# Side-chain changes in a minibinder against a SprA-related protein

The starting design was a 69-residue minibinder that laid two helices and an intervening strand against its target, a SprA-related family protein from Spirochaetales. All structures and binding effects described here were predicted by computation, and none was measured.

Target sequence: MGISIGSVGRVEPLEALERVRRVEYRLQDGQKNSEIHSFSEHLHASVAPSDELIAANVEVKAHERAHMAALGAYAAGPINYNYITLPDGSKYAVGGSIKVDLTPVPGDPEATIRKARAIINAAGAVSSPSPADMRVAAQAYQMEMQAQRELEASREKDEGEADGSARSLKGGVLV

Starting binder: ERRILYYLLRYLERLIAQINYILDNANNDDNDGEYEYYYVSPKVRSILRPQLKALEAAMEILRKMLRSQ

The predicted pose of the binder on its target:
Amino acid sequence: MGISIGSVGRVEPLEALERVRRVEYRLQDGQKNSEIHSFSEHLHASVAPSDELIAANVEVKAHERAHMAALGAYAAGPINYNYITLPDGSKYAVGGSIKVDLTPVPGDPEATIRKARAIINAAGAVSSPSPADMRVAAQAYQMEMQAQRELEASREKDEGEADGSARSLKGGVLV
Amino acid sequence: ERRILYYLLRYLERLIAQINYILDNANNDDNDGEYEYYYVSPKVRSILRPQLKALEAAMEILRKMLRSQ
């Protein structure tokens, strides 16, 4: 038995307002009608569509789509939008997110470096990166640096065989 | 009638909570092993704050209507 009560009793605010207006009309009480009218005006002003909300919807979608396009094959999931739903049922995205997979590629530091750089580049693929975007880029940078150290250690092991001889400093012989 | 007003009050409380969540989440730093690109439009903040104040005013009017009965 799961919890499914969160949506119980949901009524569109416009429908609820119309019910209140029908009560106002029936009562014909000047003071009460004035209060209901004032309530209605505040509610409509607070939840009416605006050019700014419409513009924000476009901006949010463009922002997240730019991240997604730059991620390309490294995308780890979809864009998740945070919507505001107006009383008429219309939805406007006011925020968005994209989960980022910051797991190194096991045993392959070169692939890890490529992945990390793609994530860093995607974080900057927007005109105004958010603080969260910058934190993702910083973590990807740490992942890149660790992978570069692993790659360098692998190359030093090969040189370590040659470096175990002081001959290479004396004779100029490559080892 | 009173039940409708009470229902509207509960609805407004939930809507105000949703708006506060959006406004707060825009500044939240979640590093609990989960990283994401995350964005909330700065214009939406400037829109939502006045709307939040208007909703709070409407809620006070509604509470007054419920008390006067």
């Amino acid at each position: 038995m799961g919890i499914s009560i969160g949506s119980v009793g949901r009524v569109e605010p416009l429908e609820a307002l119309e019910r209140v207006r029908r009560v106002e009309y029936r009562l014909q009480d000047g003071q009460k009608n004035s209060e209901i009218h004032s309530f209605s005006e505040h509610l409509h002003a607070s939840v009416a569509p605006s050019d700014e909300l419409i513009a924000a919807n476009v901006e949010v979608k463009a922002h997240e789509r730019a991240h997604m396009a730059a991620l390309g094959a490294y995308a780890a999931g979809p864009i998740n939008y945070n919507y505001i739903t107006l009383p008429d049922g219309s939805k406007y995205a006011v925020g968005g997110s994209i989960k980022v997979d910051l797991t190194p590629v096991p045993g392959d530091p070169e692939a890890t470096i490529r992945k990390a750089r793609a994530i860093i580049n995607a974080a900057g693929a927007v005109s105004s990166p958010s603080p969260a975007d910058m934190r993702v880029a910083a973590q990807a940078y740490q992942m890149e640096m660790q992978a570069q150290r692993e790659l360098e250690a692998s190359r030093e092991k090969d040189e370590g065989e040659a470096d175990g001889s002081a001959r290479s400093l004396k004779g100029g012989v490559l080892v | 009638e009173r039940r409708i007003l009470y229902y509207l009050l509960r609805y407004l409380e939930r809507l105000i909570a949703q708006i506060n969540y959006i406004l707060d989440n825009a500044n939240n730093d979640d590093n609990d092993g989960e990283y994401e690109y995350y964005y909330v439009s700065p214009k939406v903040r400037s829109i939502l704050r006045p709307q939040l104040k208007a909703l709070e005013a409407a809620m006070e009017i509604l509470r007054k209507m419920l008390r006067s009965q």

The binder's strand and adjoining loops paired backbone to backbone with target V94, G96, I98 and V100. Both helices touched target F39, and the first also reached target V11, P13 and V20. Each mutant was made from the baseline, the best design up to that point, and compared with it.

## The strand and its flanking helices

Y35W with E36P was predicted to be harmful. Binder Y35, just before the strand, had rested on target L102, V136 and Q139 and hydrogen-bonded to the last, while binder E36 lay against target S97. The mutant could not be placed reliably. Proline lacks a backbone NH and may have disturbed the strand, although the bulkier tryptophan could also have been responsible.

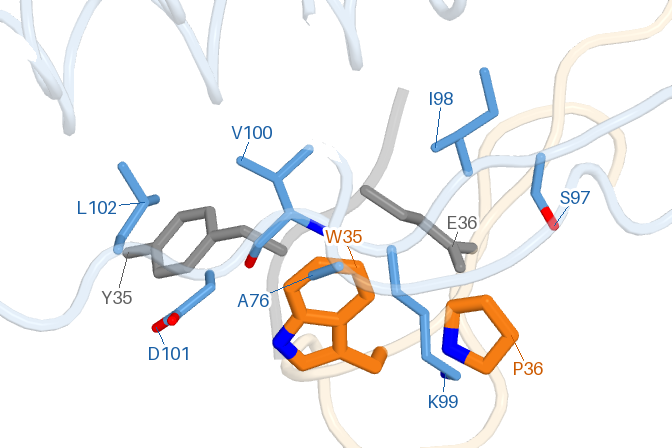
Y35W and E36P overlaid on the earlier pose near target S97, V100 and L102, with old side chains gray, new ones orange and target residues blue. Throughout, dashed lines are the polar contacts of just the one model drawn; the text counts only contacts that most of the models share.

Y7R with A54S was expected to leave affinity about unchanged, and the baseline stood. In the first helix, arginine gave up the tyrosine's packing and hydrogen bonds with target G9 and V11 and found no lasting partner. In the second, serine kept target S46 and added H42, while binder L62 left target F39.

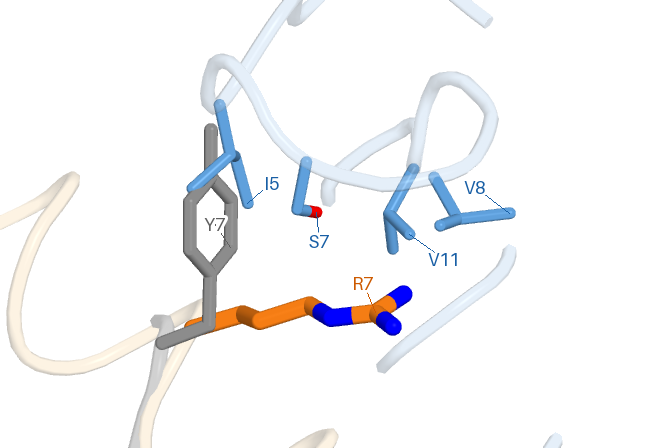
Y7R near target V8 and V11, with the old binder overlaid on the new pose.

I61Y, in the second helix, was predicted to be harmless but was not retained. Isoleucine had touched target E35, S38 and F39, whereas the larger ring met only F39. Binder L12 gained target L43, perhaps offsetting contacts lost here and at binder E1 and A54.

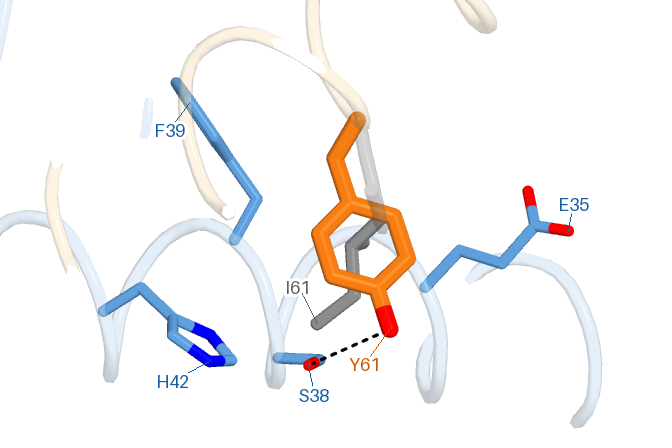
I61Y beside target E35, S38 and F39.

The mutant carrying Y37N and M65Y was expected to be a weaker binder. From the strand, binder Y37 had filled a largely nonpolar pocket formed by target H67, L71, I98, V100, A122, A123, D133 and V136. Binder M65, in the second helix, had touched target E35 and I36. No dependable pose emerged. A small, polar asparagine probably suited the pocket poorly, though its effect was not isolated.

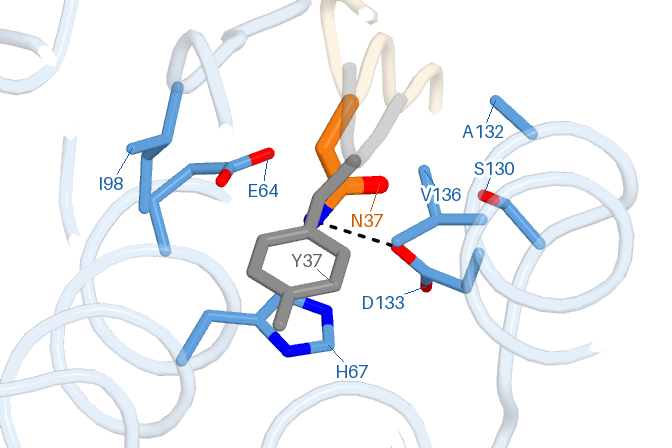
Y37N among target H67, I98, D133 and V136.

L8M with Y37F made little difference to predicted affinity and did not replace the baseline. Phenylalanine preserved the pocket packing and strand pairing, losing only the hydroxyl's bond to the backbone of target I119, which suggested that the ring mattered more. Methionine, in the first helix, exchanged target A16 for V23 while keeping V20 and F39.

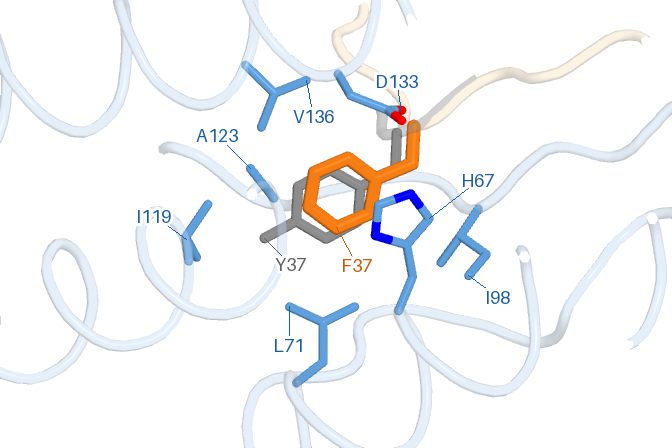
Y37F among target H67, L71, I98 and I119.

Y37E alone was expected to reduce affinity. The aromatic ring that had filled the pocket was gone, and the binder's position became uncertain. Burying a carboxylate among nonpolar side chains and near target D133 was a likely cost.

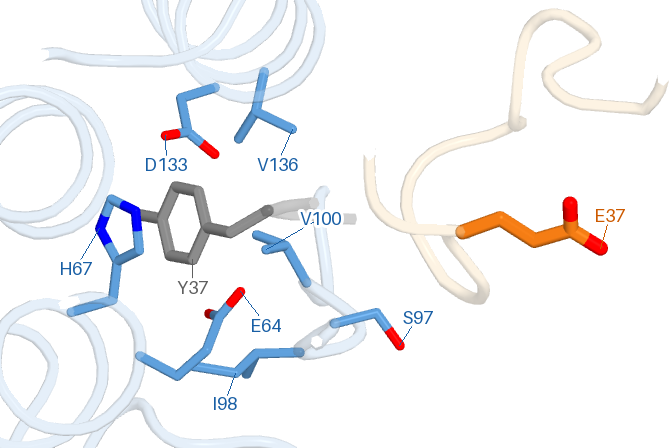
Y37E overlaid on the earlier pose near target H67, I98 and D133.

Y7R with Y37F was predicted to be helpful, and this mutant became the baseline. Phenylalanine again filled the pocket, arginine again had no settled partner, and binder Q51 stopped packing against target S46. The contacts did not explain the gain, and each change had previously appeared in a neutral pair.

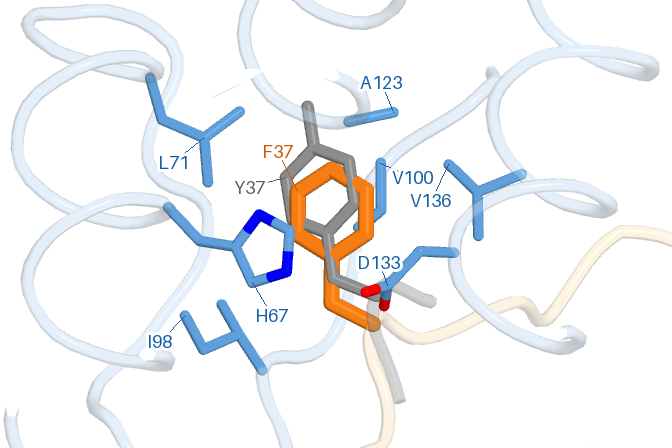
Y37F among target L71, V100, A123 and V136.

## The helix faces

L8D was expected to enhance affinity and was carried forward. Leucine had touched only target F39 in this baseline, whereas aspartate hydrogen-bonded to target S40 and H44 and lay against L43. Binder R7 also bonded to target S40 and binder Y11 reached target L86, although binder A58 lost target F39. A short hydrogen-bond acceptor apparently suited this polar part of the target helix.

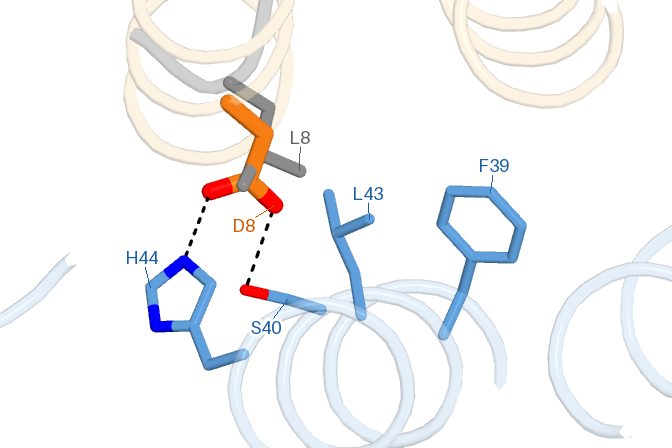
L8D beside target F39, S40, L43 and H44.

L5N with the reversal D8L was predicted to be very harmful. Asparagine lost the contact between binder L5 and target I36, and the restored leucine lay on target A16 and F39 without aspartate's hydrogen bonds. The binder shifted, its I4, R7 and Y11 losing target H37, S40 and V47, respectively. This was consistent with aspartate anchoring the first helix, though L5N may have contributed.

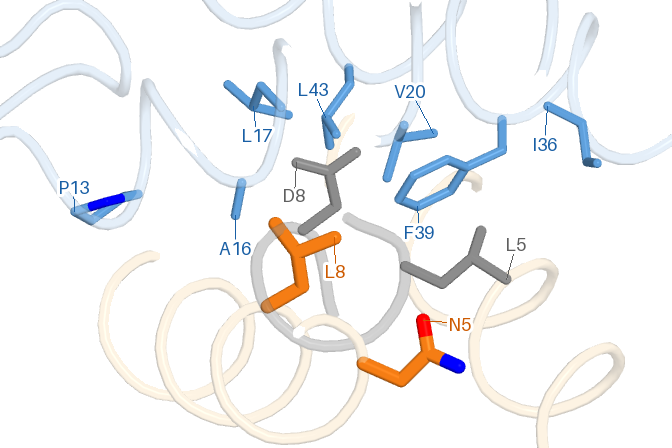
D8L and L5N near target A16, I36 and F39.

K43F with A54S was expected to give a stronger binder, and both changes entered the baseline. At the start of the second helix, lysine had touched only target E52, whereas phenylalanine covered target L53 and A56 as well. Binder position 54 went from resting on target L17 to grazing P13 and L14. Nearby contacts rearranged, with binder L48 replacing I22 against target I84. The broader nonpolar contact plausibly helped, but K43F was not tested alone.

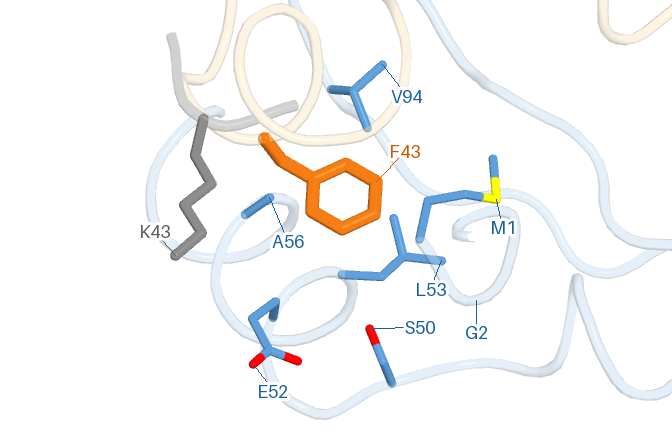
K43F beside target E52, L53 and A56.

## Along the target's strands

R14D with V44T was expected to reduce affinity. In the first helix, aspartate lost arginine's contact with target T85, and binder Q18 lost a hydrogen bond to the same residue. In the second, threonine replaced valine's packing on target V94 with a bond to its backbone. Either the shorter reach or the lost nonpolar contact could have accounted for the result.

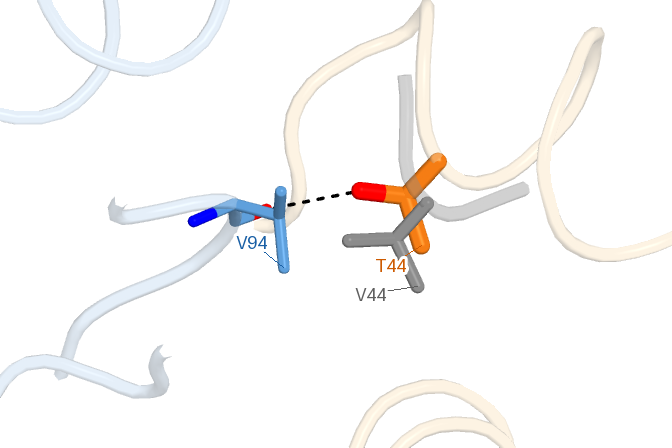
V44T beside target V94.

The loop changes D29A and S41P were together predicted to be harmful. Alanine settled against target R135, which aspartate had only brushed in this baseline. Proline touched target E59 and V60 but lost serine's packing and backbone bond with target V94. Binder F43 and L48 also lost contacts, while the first helix gained some. Because proline cannot donate a backbone hydrogen bond, interrupted pairing was a plausible cause.

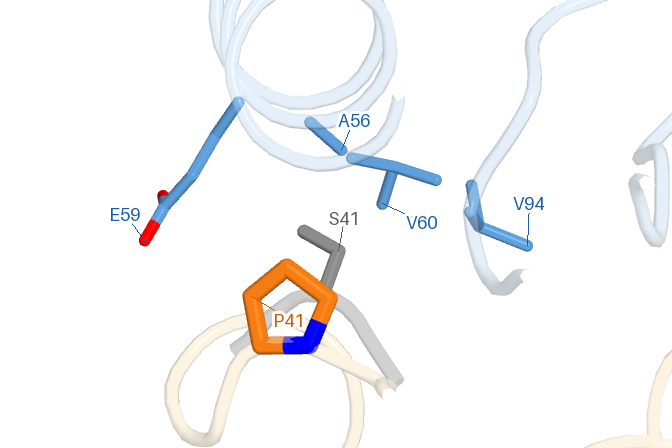
S41P near target E59, V60 and V94.

N25E with Y35I was expected to give a much weaker binder. Position 25, in the binder's first helix, had no persistent contact before or after. Isoleucine kept the backbone bond to target V100 and touched target L102, V136 and Q139, but could not reproduce tyrosine's hydrogen bond to Q139. Binder E1 and Y38 also lost packing on target N33 and S97, respectively.

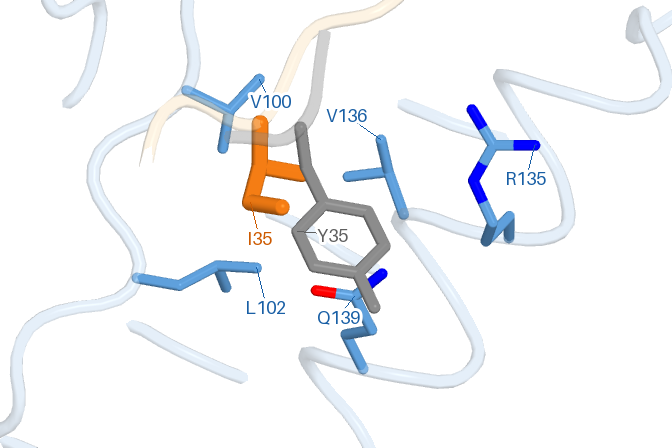
Y35I near target L102, V136 and Q139.

Y35I alone was expected to reduce affinity sharply, so N25E was not needed for such a loss. The backbone bond and the contact with target L102 survived, but all contact with target Q139 disappeared. Tyrosine's reach and hydroxyl probably served this site better than a short, branched side chain.

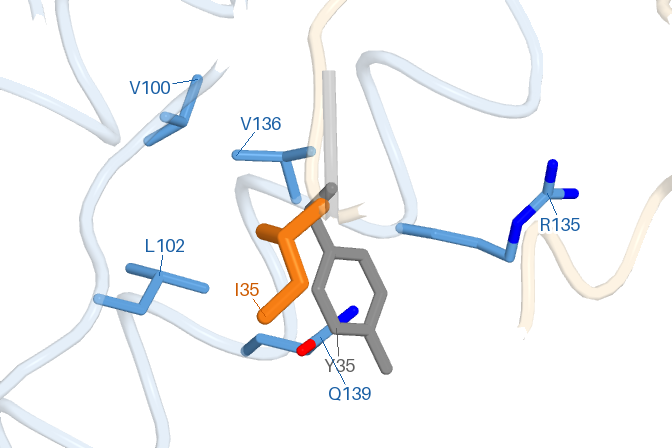
Y35I beside target V100, L102 and Q139.

I22V, in the first helix, was predicted to be harmless, and the baseline was kept. Valine touched target N82 as isoleucine had, and binder Y21 joined it there. The extra carbon appeared to matter little.

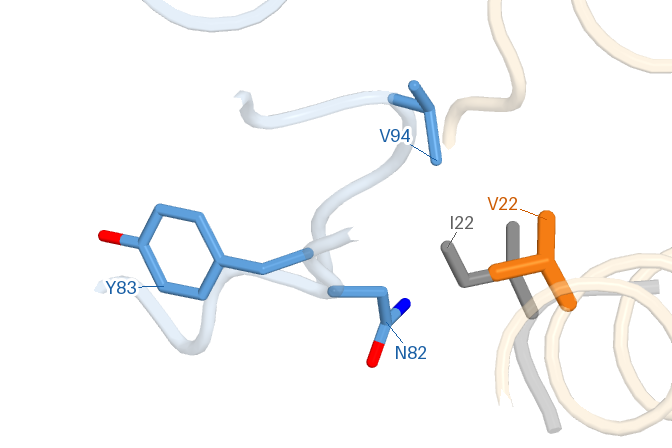
I22V near target N82, Y83 and V94.

## The loop and the helical contacts around target L43

Y35I with A58M was expected to bind about as well as the baseline and was not adopted. Isoleucine touched target L102 and V136 but again lacked the bond to Q139. In the second helix, alanine had scarcely reached target L17 and F39, whereas methionine nestled among target I3, V20, F39 and L43. Binder E36, A57 and I61 gained contacts too. Since Y35I alone had been very harmful in the predictions, A58M evidently compensated, probably by filling nonpolar space.

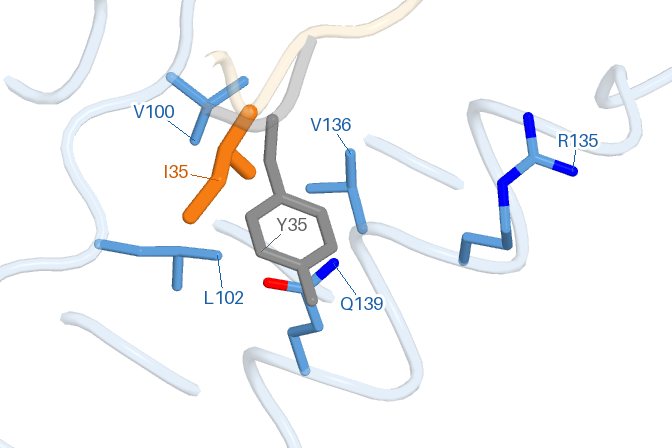
Y35I near target V100, L102 and V136.

Y11I with L12I was predicted to be strongly harmful. In the first helix, binder Y11 had spanned target V47, L86 and P87, and binder L12 had met target L43. Neither isoleucine held a contact, and the binder moved, its I4 and L15 losing target H37 and I84. Hydrophobicity alone seemed insufficient without suitable length and shape, although the two changes were not separated.

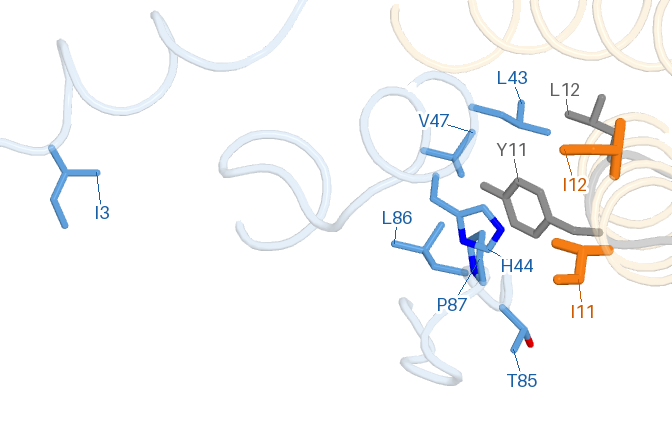
Y11I and L12I near target L43, V47, L86 and P87.

## The interface as a whole

The best design carried Y7R, L8D, Y37F, K43F and A54S. Its interface was modelled with confidence, and it was expected to be a far stronger binder than the starting design.

Final binder: ERRILYRDLRYLERLIAQINYILDNANNDDNDGEYEFYYVSPFVRSILRPQLKSLEAAMEILRKMLRSQ

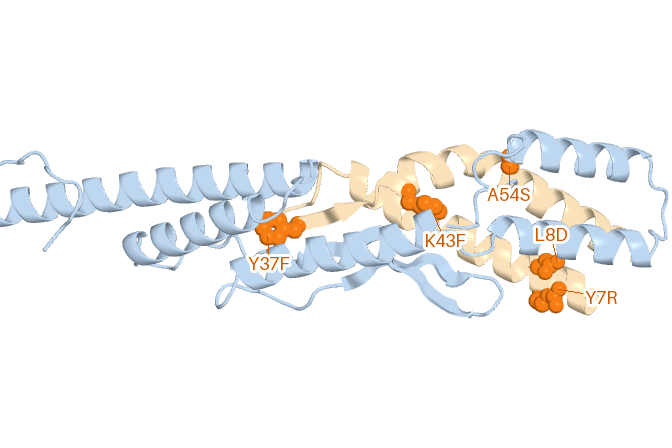
The final complex, with the target pale blue, the binder pale orange and side chains that differ from the start as orange spheres.

The predictions favored a binder whose backbone paired with the target from V94 to V100, with an aromatic ring at binder position 37 in the pocket and tyrosine at 35 reaching target Q139. On the first helix, they favored aspartate at 8 facing target S40 and H44, supported by binder R7, with binder Y11 and L12 preserved. On the second, they favored phenylalanine at 43, judged only alongside A54S. Methionine at 58 looked promising but was seen only with Y35I.

The predictions argued against a charged or small polar residue at binder position 37 and against uncompensated loss of binder Y35. On the less certain evidence of paired changes, they also disfavored proline in or beside the strand, isoleucines at binder positions 11 and 12, and short polar replacements at 5, 14 and 44.